# Side chain by side chain: a minibinder for a thioesterase domain-containing protein

The target is a thioesterase domain-containing protein, and its binder is an 89-residue miniprotein.

Target sequence: MSSAAQRQNYTFFHSLRVRWAEVDPQGIVFNGNYLTYLDVATTEYYRQLGMSYPADLLRGGGDLFAVKSTLEYRAPAHFDDWLDIGTRVARLGRSSLVFELGIWRDEQLLTVGELVYVYADANERQSQPLPDWLREKIRAFERQSPVESGTHAE

Starting binder: SEEIEKLIRFINGVIDSIIEAIENGEEDSLMKFFAIIAAQDRLLDLLEELGIKADSLTYTLKGYTVKVYNDETIEIFDKKGNLLEKYPQ

Folding the sequences together gives this model.
């Protein structure tokens, strides 16, 4: 079972109710809306870190740019479902940050997600290292520590 | 491993898109370089777990050579070895 599918790996969950506008005529959530759910969950994740998003990132001279989103739909969500969205940072590179996400209805896993971001100064057209304060907040927050690039195992 | 192969295929796909833009004289997307950087970070991590440590990885596609360094610079060379593009500029 993938790491993102394991509910116990997540420290943080954001919950929401599926609304009528989000479903197709059969009452099933339209696939595009899952990206919105994940985006909402990452924004709430930053809030849980005590971070002012995006202001704190901008003060560091950059911002996070989404470079890849991957979703795997395992079972549909329906109108009026109460969804729990587990959100964690699974990996920290030099400039990259990777979220893993899982969407549950009760104990049933519905969707697995991965969102890849790069911290970069768009004006200088240059990626740059993730701020140390951000790494520190994430390390302190996560029950399961992110995998970090350049870290040597002993 | 399966993840290493997937990352290499992804990076080659993005490189192919960059080369196509160069050959057509089209403006390229900064996001493509960011995508390579993020994928390479993971790839280097996986290689290090296997005991392989590299300062750069080199990709050859359609006669072009693309070097991606661990400091997140990227250099693109033509068939004659001339530097065509560098990120960041």
């Amino acid at each position: 079972m993938s790491s993102a599918a394991q509910r116990q790996n997540y420290t943080f969950f954001h919950s929401l109710r599926v609304r009528w506008a989000e479903v197709d005529p059969q009452g099933i959530v339209f696939n595009g809306n899952y990206l919105t759910y994940l985006d909402v969950a990452t924004t709430e994740y930053y809030r849980q870190l005590g971070m002012s998003y995006p202001a704190d990132l901008l003060r560091g001279g950059g911002d996070l740019f989404a470079v890849k989103s991957t979703l795997e739909y395992r079972a549909p969500a329906h109108f009026d479902d109460w969804l729990d969205i587990g959100t964690r940072v699974a990996r920290l590179g030099r400039s990259s940050l990777v979220f893993e996400l899982g969407i549950w209805r009760d104990e049933q896993l519905l969707t697995v997600g991965e969102l890849v971001y790069v911290y970069a100064d768009a004006n200088e057209r240059q990626s740059q290292p993730l701020p140390d304060w951000l790494r520190e907040k994430i390390r302190a927050f996560e029950r399961q520590s992110p995998v970090e690039s350049g870290t040597h195992a002993e | 491993s399966e993840e290493i192969e997937k990352l290499i295929r992804f990076i080659n796909g993005v490189i192919d898109s960059i080369i196509e833009a160069i050959e057509n004289g089209e403006e390229d997307s900064l996001m493509k370089f960011f995508a390579i950087i993020a994928a390479q970070d993971r790839l280097l991590d996986l290689l290090e777990e296997l005991g392989i440590k590299a300062d750069s990885l080199t990709y050859t596609l359609k006669g072009y050579t693309v070097k991606v360094y661990n400091d997140e610079t990227i250099e693109i060379f033509d068939k004659k070895g001339n530097l065509l593009e560098k990120y960041p500029q």

The site lies mostly on the target's strands, where F65, V67, V116, V118 and A120 offer a hydrophobic surface. The target's polar features include K68, R91, the G93–S96 stretch, R125–S127 and the V147–S149 loop. The binder meets this site mainly with helix 2, joined by helix 1 and strands 3 and 4.

All structures and effects on binding described here come from computation, not experiment. Each variant is built from, and compared with, the best design so far, called the working design.

## 1. D45I

The binder's D45, in helix 2, rests against target S149. With isoleucine there, predicted affinity is about unchanged, and the starting binder remains the working design. I45 reaches target V147 and E148 as well as S149, but binder F10 loses target K68, so gain and loss may cancel.

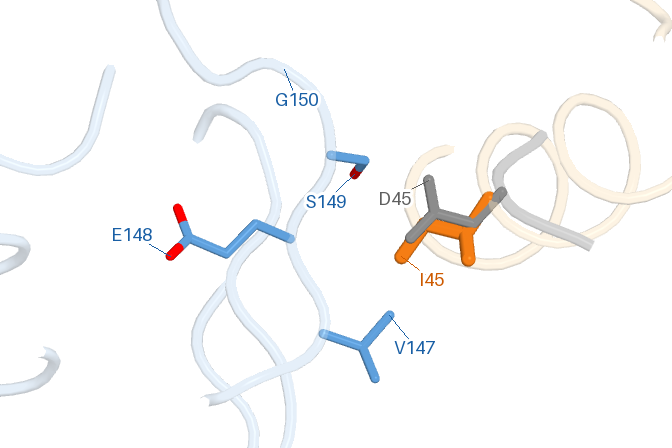
D45I beside target V147, E148 and S149, with the old side chain gray, the new one orange and target residues blue. Dashes in these pictures mark polar contacts in a single prediction; the text goes by what most predictions agree on, which may be fewer bonds.

## 2. D45I and D71G

The same replacement beside target S149 is paired with glycine at D71, a binder loop residue that grazes target R94. The pair scores far below the working design and is dropped. No reliable bound arrangement emerges. Since D45I alone is tolerated, D71G is implicated, at least in this combination, perhaps because glycine loosens the loop.

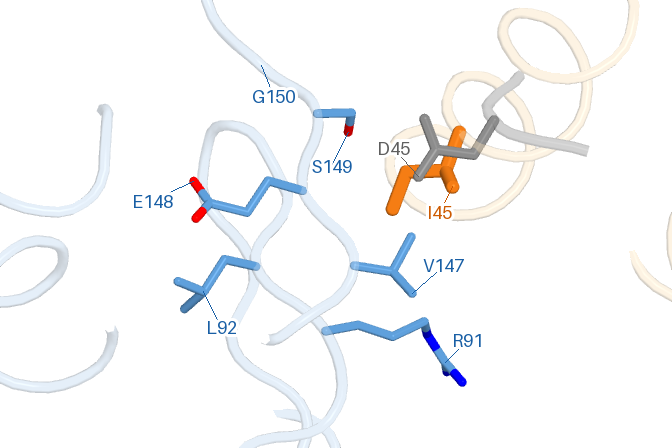
D45I with target R91, L92 and V147–G150.

## 3. A38N

A38, in binder helix 2, lightly brushes target V67, S96, V116 and V118. Asparagine is predicted to be very damaging, so alanine stays. The binder can no longer be placed with confidence. A larger, polar amide probably fits poorly against these valines, where it would shed water and find few hydrogen-bond partners.

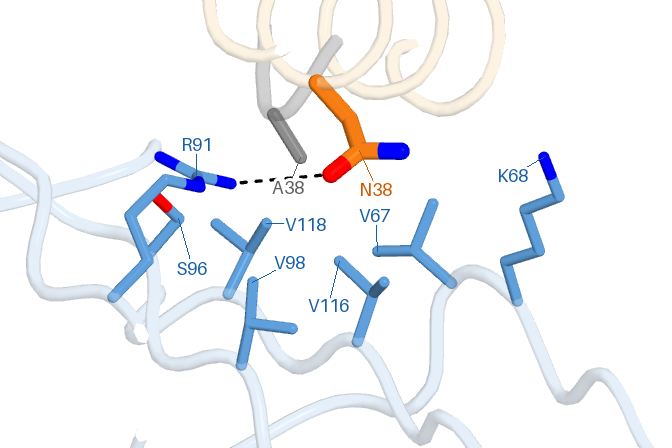
A38N among target V67, S96, V116 and V118.

## 4. F10Y and D45I

F10, in binder helix 1, lies against target K68, while D45 meets target S149. Replacing both is expected to help, and this variant becomes the working design. Y10 keeps the K68 contact, and I45 spans target V147–S149. Comparison with variant 1 points to tyrosine, alone or in concert with I45. Its hydroxyl may suit the polar surroundings of a lysine, although no new hydrogen bond appears.

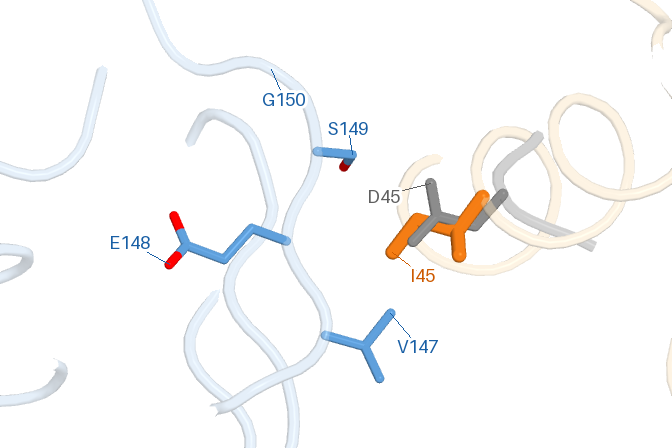
D45I alongside target V147–G150.

## 5. D41S and Y87H

Binder D41, in helix 2, touches target G93 and hydrogen-bonds to S96. Binder Y87, in strand 4, rests on target Q126 and hydrogen-bonds to S127. Predicted affinity decreases sharply with these replacements, and neither is kept.

The binder shifts: S41 bonds to target R91 instead, H87 retains a bond to target S127 but not to its backbone, and Y10 leaves target K68. Losing polar anchors may let the binder slide, though this variant cannot separate the two replacements.

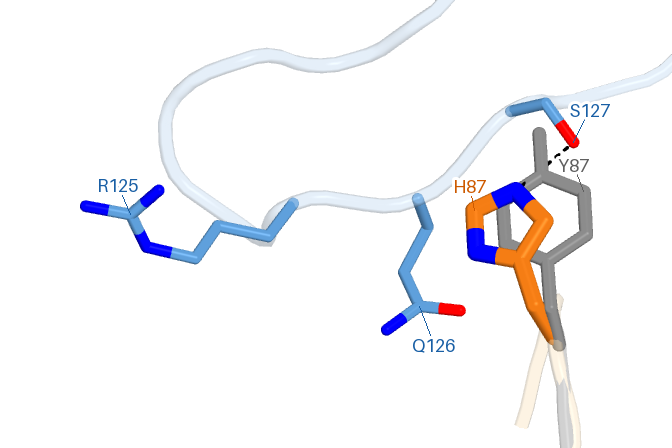
Y87H near target R125, Q126 and S127, with the old binder laid onto the new pose.

## 6. I8L and R42E

I8, in binder helix 1, has no lasting target contact. R42, in helix 2, presses against target R91, bringing two positive charges together. The variant scores above the working design and takes its place.

E42 forms a salt bridge with R91, while L8 stays off the target. Binder E48 also gains a hydrogen bond to the backbone of target G150, and Y87 loses its packing against target Q126. Turning repulsion into attraction is the likeliest explanation, but I8L may contribute.

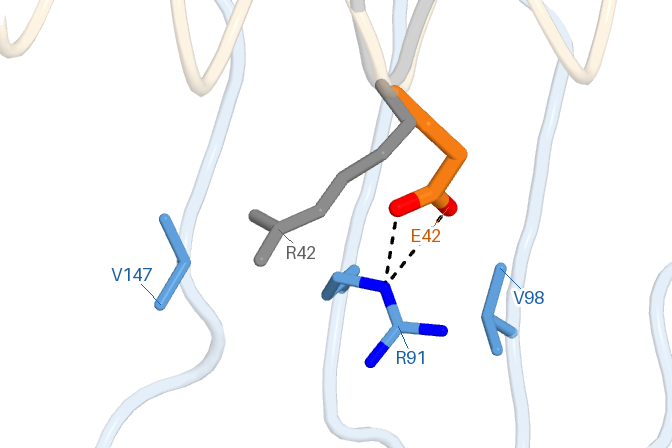
R42E with target R91, V98 and V147.

## 7. V14I

V14, in binder helix 1, makes no persistent contact with the target. Isoleucine is predicted to be advantageous and is carried forward. I14 makes none either, and binder E48 loses its bond to target G150, so the contacts do not explain the gain. The extra carbon might improve packing within the binder.

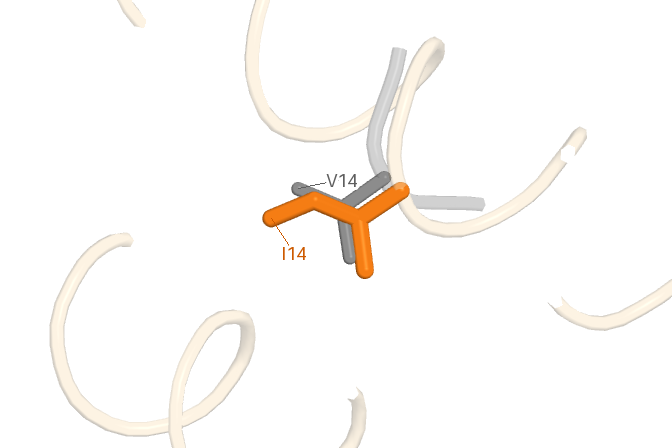
V14I, with no target residue close enough to draw.

## 8. L30D and D41Q

In binder helix 2, L30 leans on target R125, and D41 engages target G93, S96 and the R94 backbone. Together the replacements are expected to hurt, and they are set aside.

Q41 extends the hydrogen bonding to target S95, and D30 touches R125 without forming a salt bridge. Meanwhile, binder D28 loses its salt bridge to R125, and M31 loses target F65. These losses may outweigh the added hydrogen bonds.

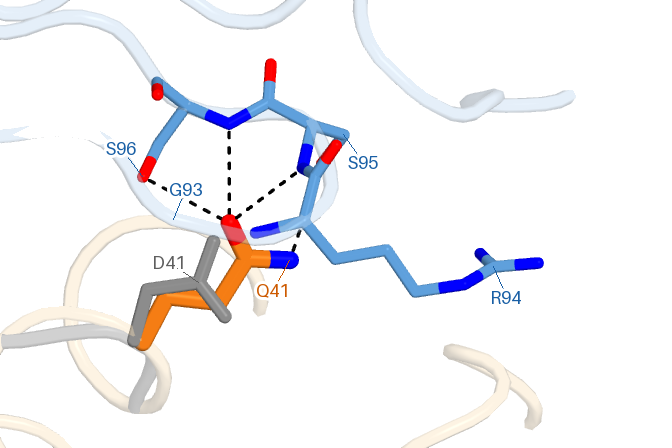
D41Q beside target G93, R94, S95 and S96.

## 9. E27T and F34L

Binder E27 sits in a loop without steady target contact, whereas F34, in helix 2, nestles against target F65, V118, A120 and S127. Predicted affinity increases, and both replacements enter the working design. L34 keeps the same partners and T27 gains none, leaving the cause open. Leucine may fit the hydrophobic surface more comfortably than a rigid ring, or threonine may benefit the loop.

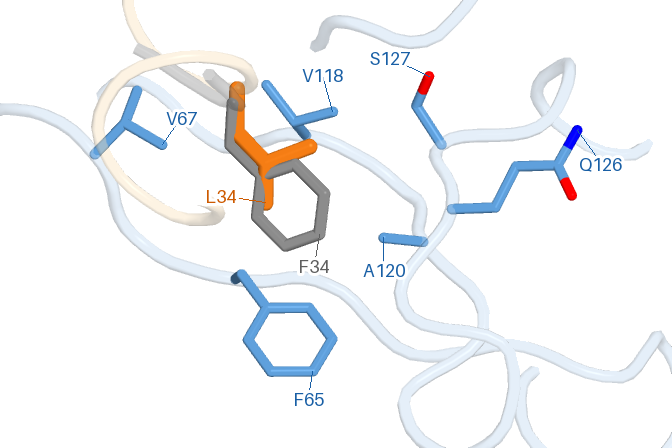
F34L among target F65, V67, V118, A120 and S127.

## 10. E42D

This replacement shortens binder E42, the salt-bridge partner of target R91. Aspartate is predicted to be tolerated, with no clear advantage, so E42 stays. D42 preserves both the packing and the salt bridge, suggesting that charge matters more here than exact length.

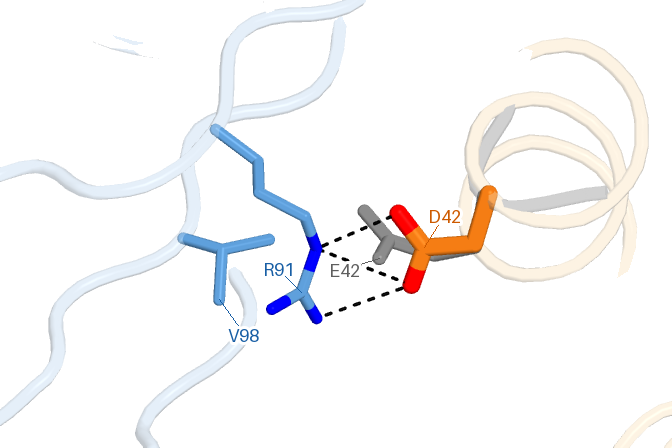
E42D with target R91 and V98.

## 11. E42L and E72M

Binder E42 pairs with target R91. Binder E72, in strand 3, forms a salt bridge with target R94 and hydrogen bonds with S95 and S127. Making both hydrophobic is predicted to destabilize the complex greatly, and the acids are retained.

L42 only skims target V98 and V116, and M72 keeps just the packing against R94. The binder shifts, with M31 and L34 losing contacts as helix 1 finds new ones. The missing polar interactions probably explain the drop, though each replacement's share is unknown.

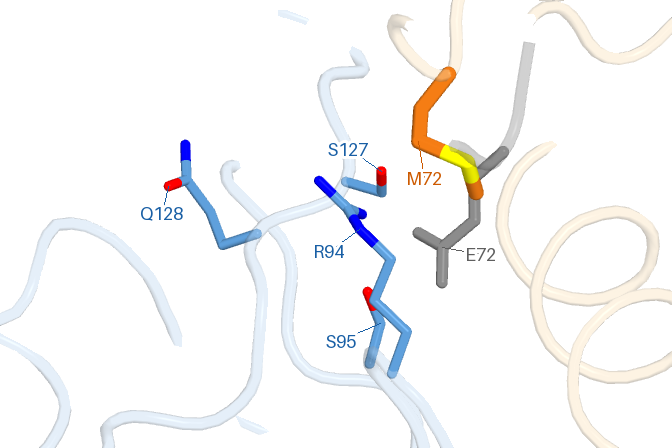
E72M near target R94, S95 and S127.

## 12. D28E and A35W

Binder loop residue D28 forms a salt bridge with target R125, and A35, in helix 2, just reaches target V67. This variant scores below the working design and is discarded.

E28 trades the salt bridge for a hydrogen bond from its own backbone to R125. W35, despite its size, still only grazes V67, although binder M31 gains contact there. The lost charge pairing, the added bulk or both could be responsible.

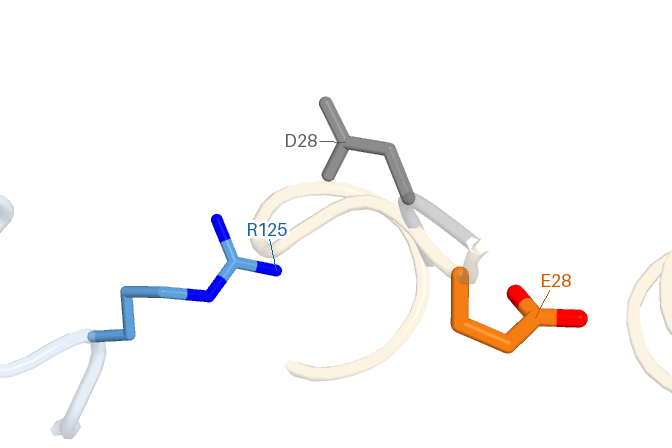
D28E beside target R125.

## 13. A35L

Binder A35, at the edge of target V67, is now replaced alone. Leucine is expected to hurt and is not adopted. L35 does settle against V67, but the binder shifts: M31 loses target F65, and L34 loses target A120 and S127, while helix 1 picks up other contacts. Extra bulk here seems to disturb the fit of neighboring residues.

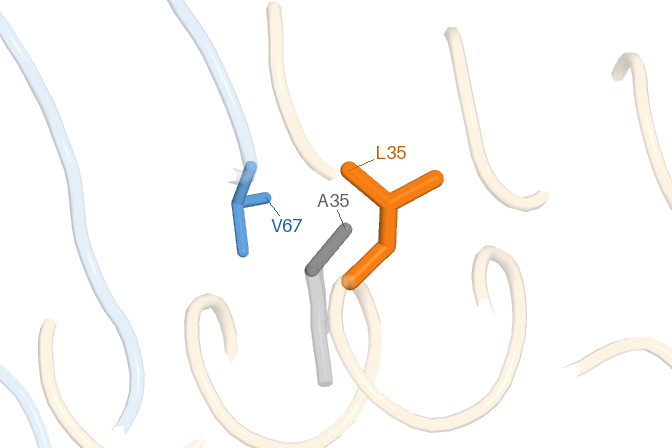
A35L beside target V67.

## 14. Y10F and D55E

Binder Y10 lies against target K68, while loop residue D55 has no regular target partner. Predicted affinity decreases, leaving the working design as it is.

F10 touches target V116 as well as K68, but binder I45 loses target V147, and the D71 backbone loses its hydrogen bond to target R94. A preference for tyrosine would agree with variant 4, although D55E cannot be excluded.

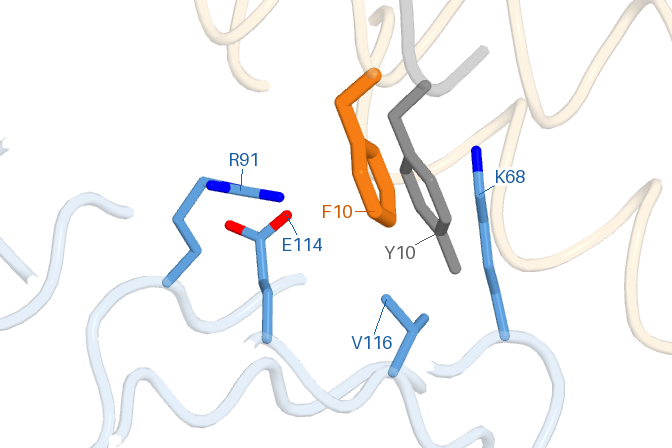
Y10F with target K68, R91, E114 and V116, with the old binder laid onto the new pose.

## 15. L30V and K53T

Binder L30 rests on target R125, and K53 lies in a loop with no sustained target contact. The pair is predicted to be damaging and is left behind. V30 still meets R125 and T53 remains uninvolved, but binder L34 loses target F65. Valine, which branches close to the backbone and suits helices less well than leucine, may disturb helix 2, though its effect is not isolated.

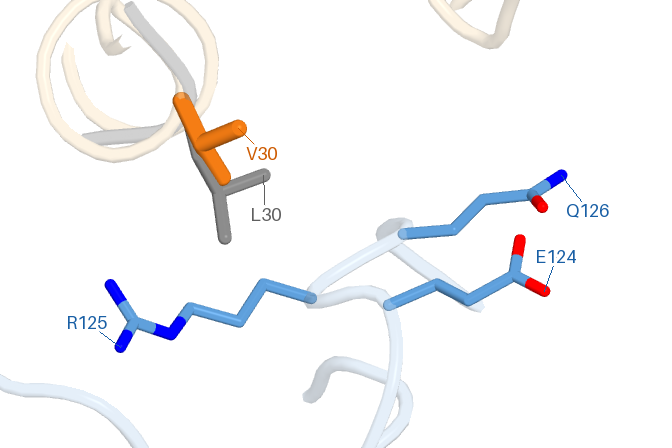
L30V near target E124, R125 and Q126.

## 16. L34I and E48K

In binder helix 2, L34 contacts target F65, V118, A120 and S127, while E48 brushes target E148. The variant scores below the working design, which is retained. I34 gains target V67 but gives up A120 and S127, and K48 finds no steady partner despite the nearby acid. Altered branching at position 34 is a plausible cause, but the charge reversal could also matter.

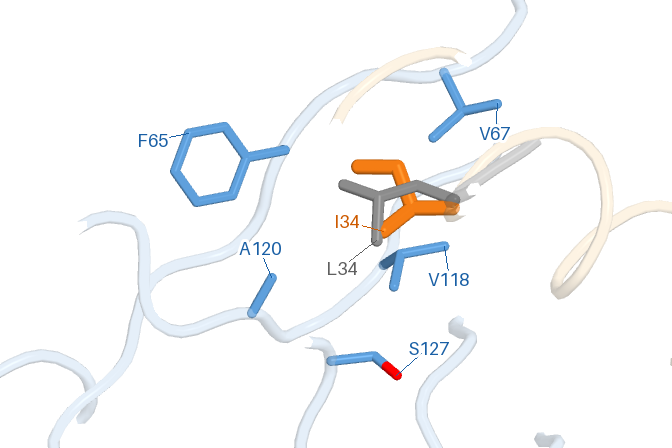
L34I among target F65, V67, V118, A120 and S127.

## 17. I45D and E72G

Binder I45 now touches target R91, V147 and S149, while E72 links target R94, S95 and S127. These replacements are predicted to destabilize the complex severely and are rejected.

D45 keeps its neighbors and adds a salt bridge to R91 and a hydrogen bond to S149. G72, however, scarcely reaches the target. Since aspartate and isoleucine score alike at position 45 in variant 1, removal of the E72 side chain is the likelier cause.

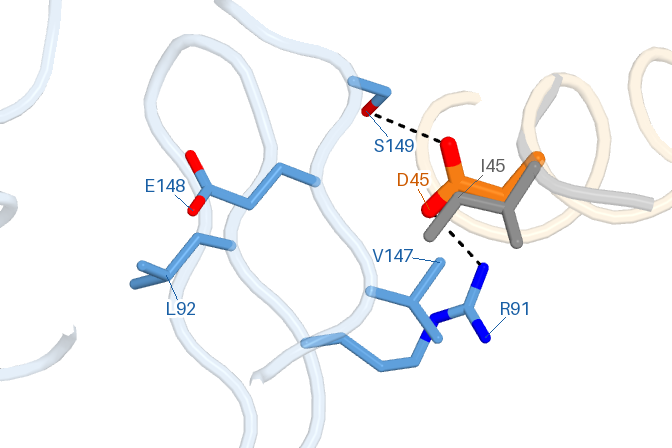
I45D with target R91, L92 and V147–S149.

## 18. D71N and Y87H

Binder D71 hydrogen-bonds through its backbone to target R94, and Y87 engages target Q126 and S127. The pair is predicted to be tolerated, scoring about level with the working design, which stays. Both new residues make only glancing contact, while binder D41 gains packing against target S96. The lost bonds thus appear dispensable here, hinting that D41S is the larger problem in variant 5.

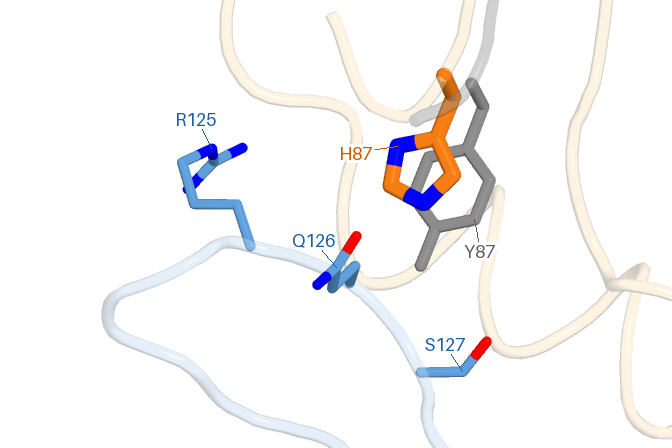
Y87H beside target R125, Q126 and S127.

## The final design and what the target wants

Variant 9 is the best overall. It carries I8L, F10Y, V14I, E27T, F34L, R42E and D45I, scores far above the starting binder, and has a confidently predicted interface.

Final binder: SEEIEKLLRYINGIIDSIIEAIENGETDSLMKFLAIIAAQDELLILLEELGIKADSLTYTLKGYTVKVYNDETIEIFDKKGNLLEKYPQ

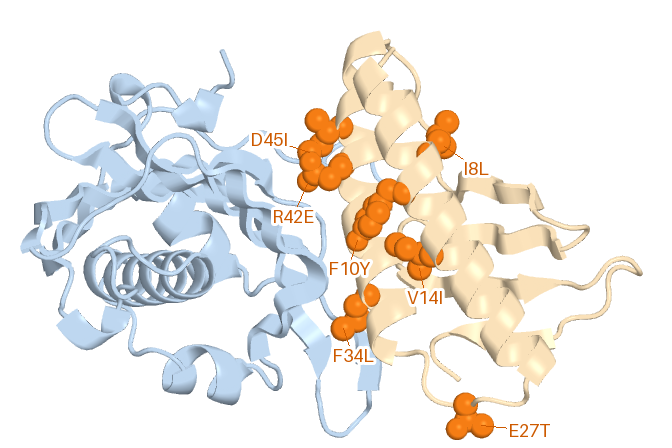
The final complex, with the target pale blue, the binder pale orange and side chains that differ from the start as orange spheres.

The predictions favor a closely fitted hydrophobic face on binder helix 2: L34 against target F65, V118 and A120, M31 against F65, and L30 along R125, with small alanines at binder positions 35 and 38.

Around that face, they favor acids opposite the target's arginines: binder D28 for R125, glutamate or aspartate at 42 for R91, and E72 for R94, with its further bonds to target S95 and S127. They also lean toward binder D41 at target S96, Y10 at target K68, and I14 away from the interface. Binder positions 45 and 87 appear more permissive. Many of these preferences rest on paired replacements and remain inferences.

The predictions argue against bulk at binder position 35, a larger polar residue at 38, positive charge at 42, glycine at 71 and loss of the acid at 72. Extra contacts are not expected to help when they cost the binder its hydrophobic fit or its established charge pairs.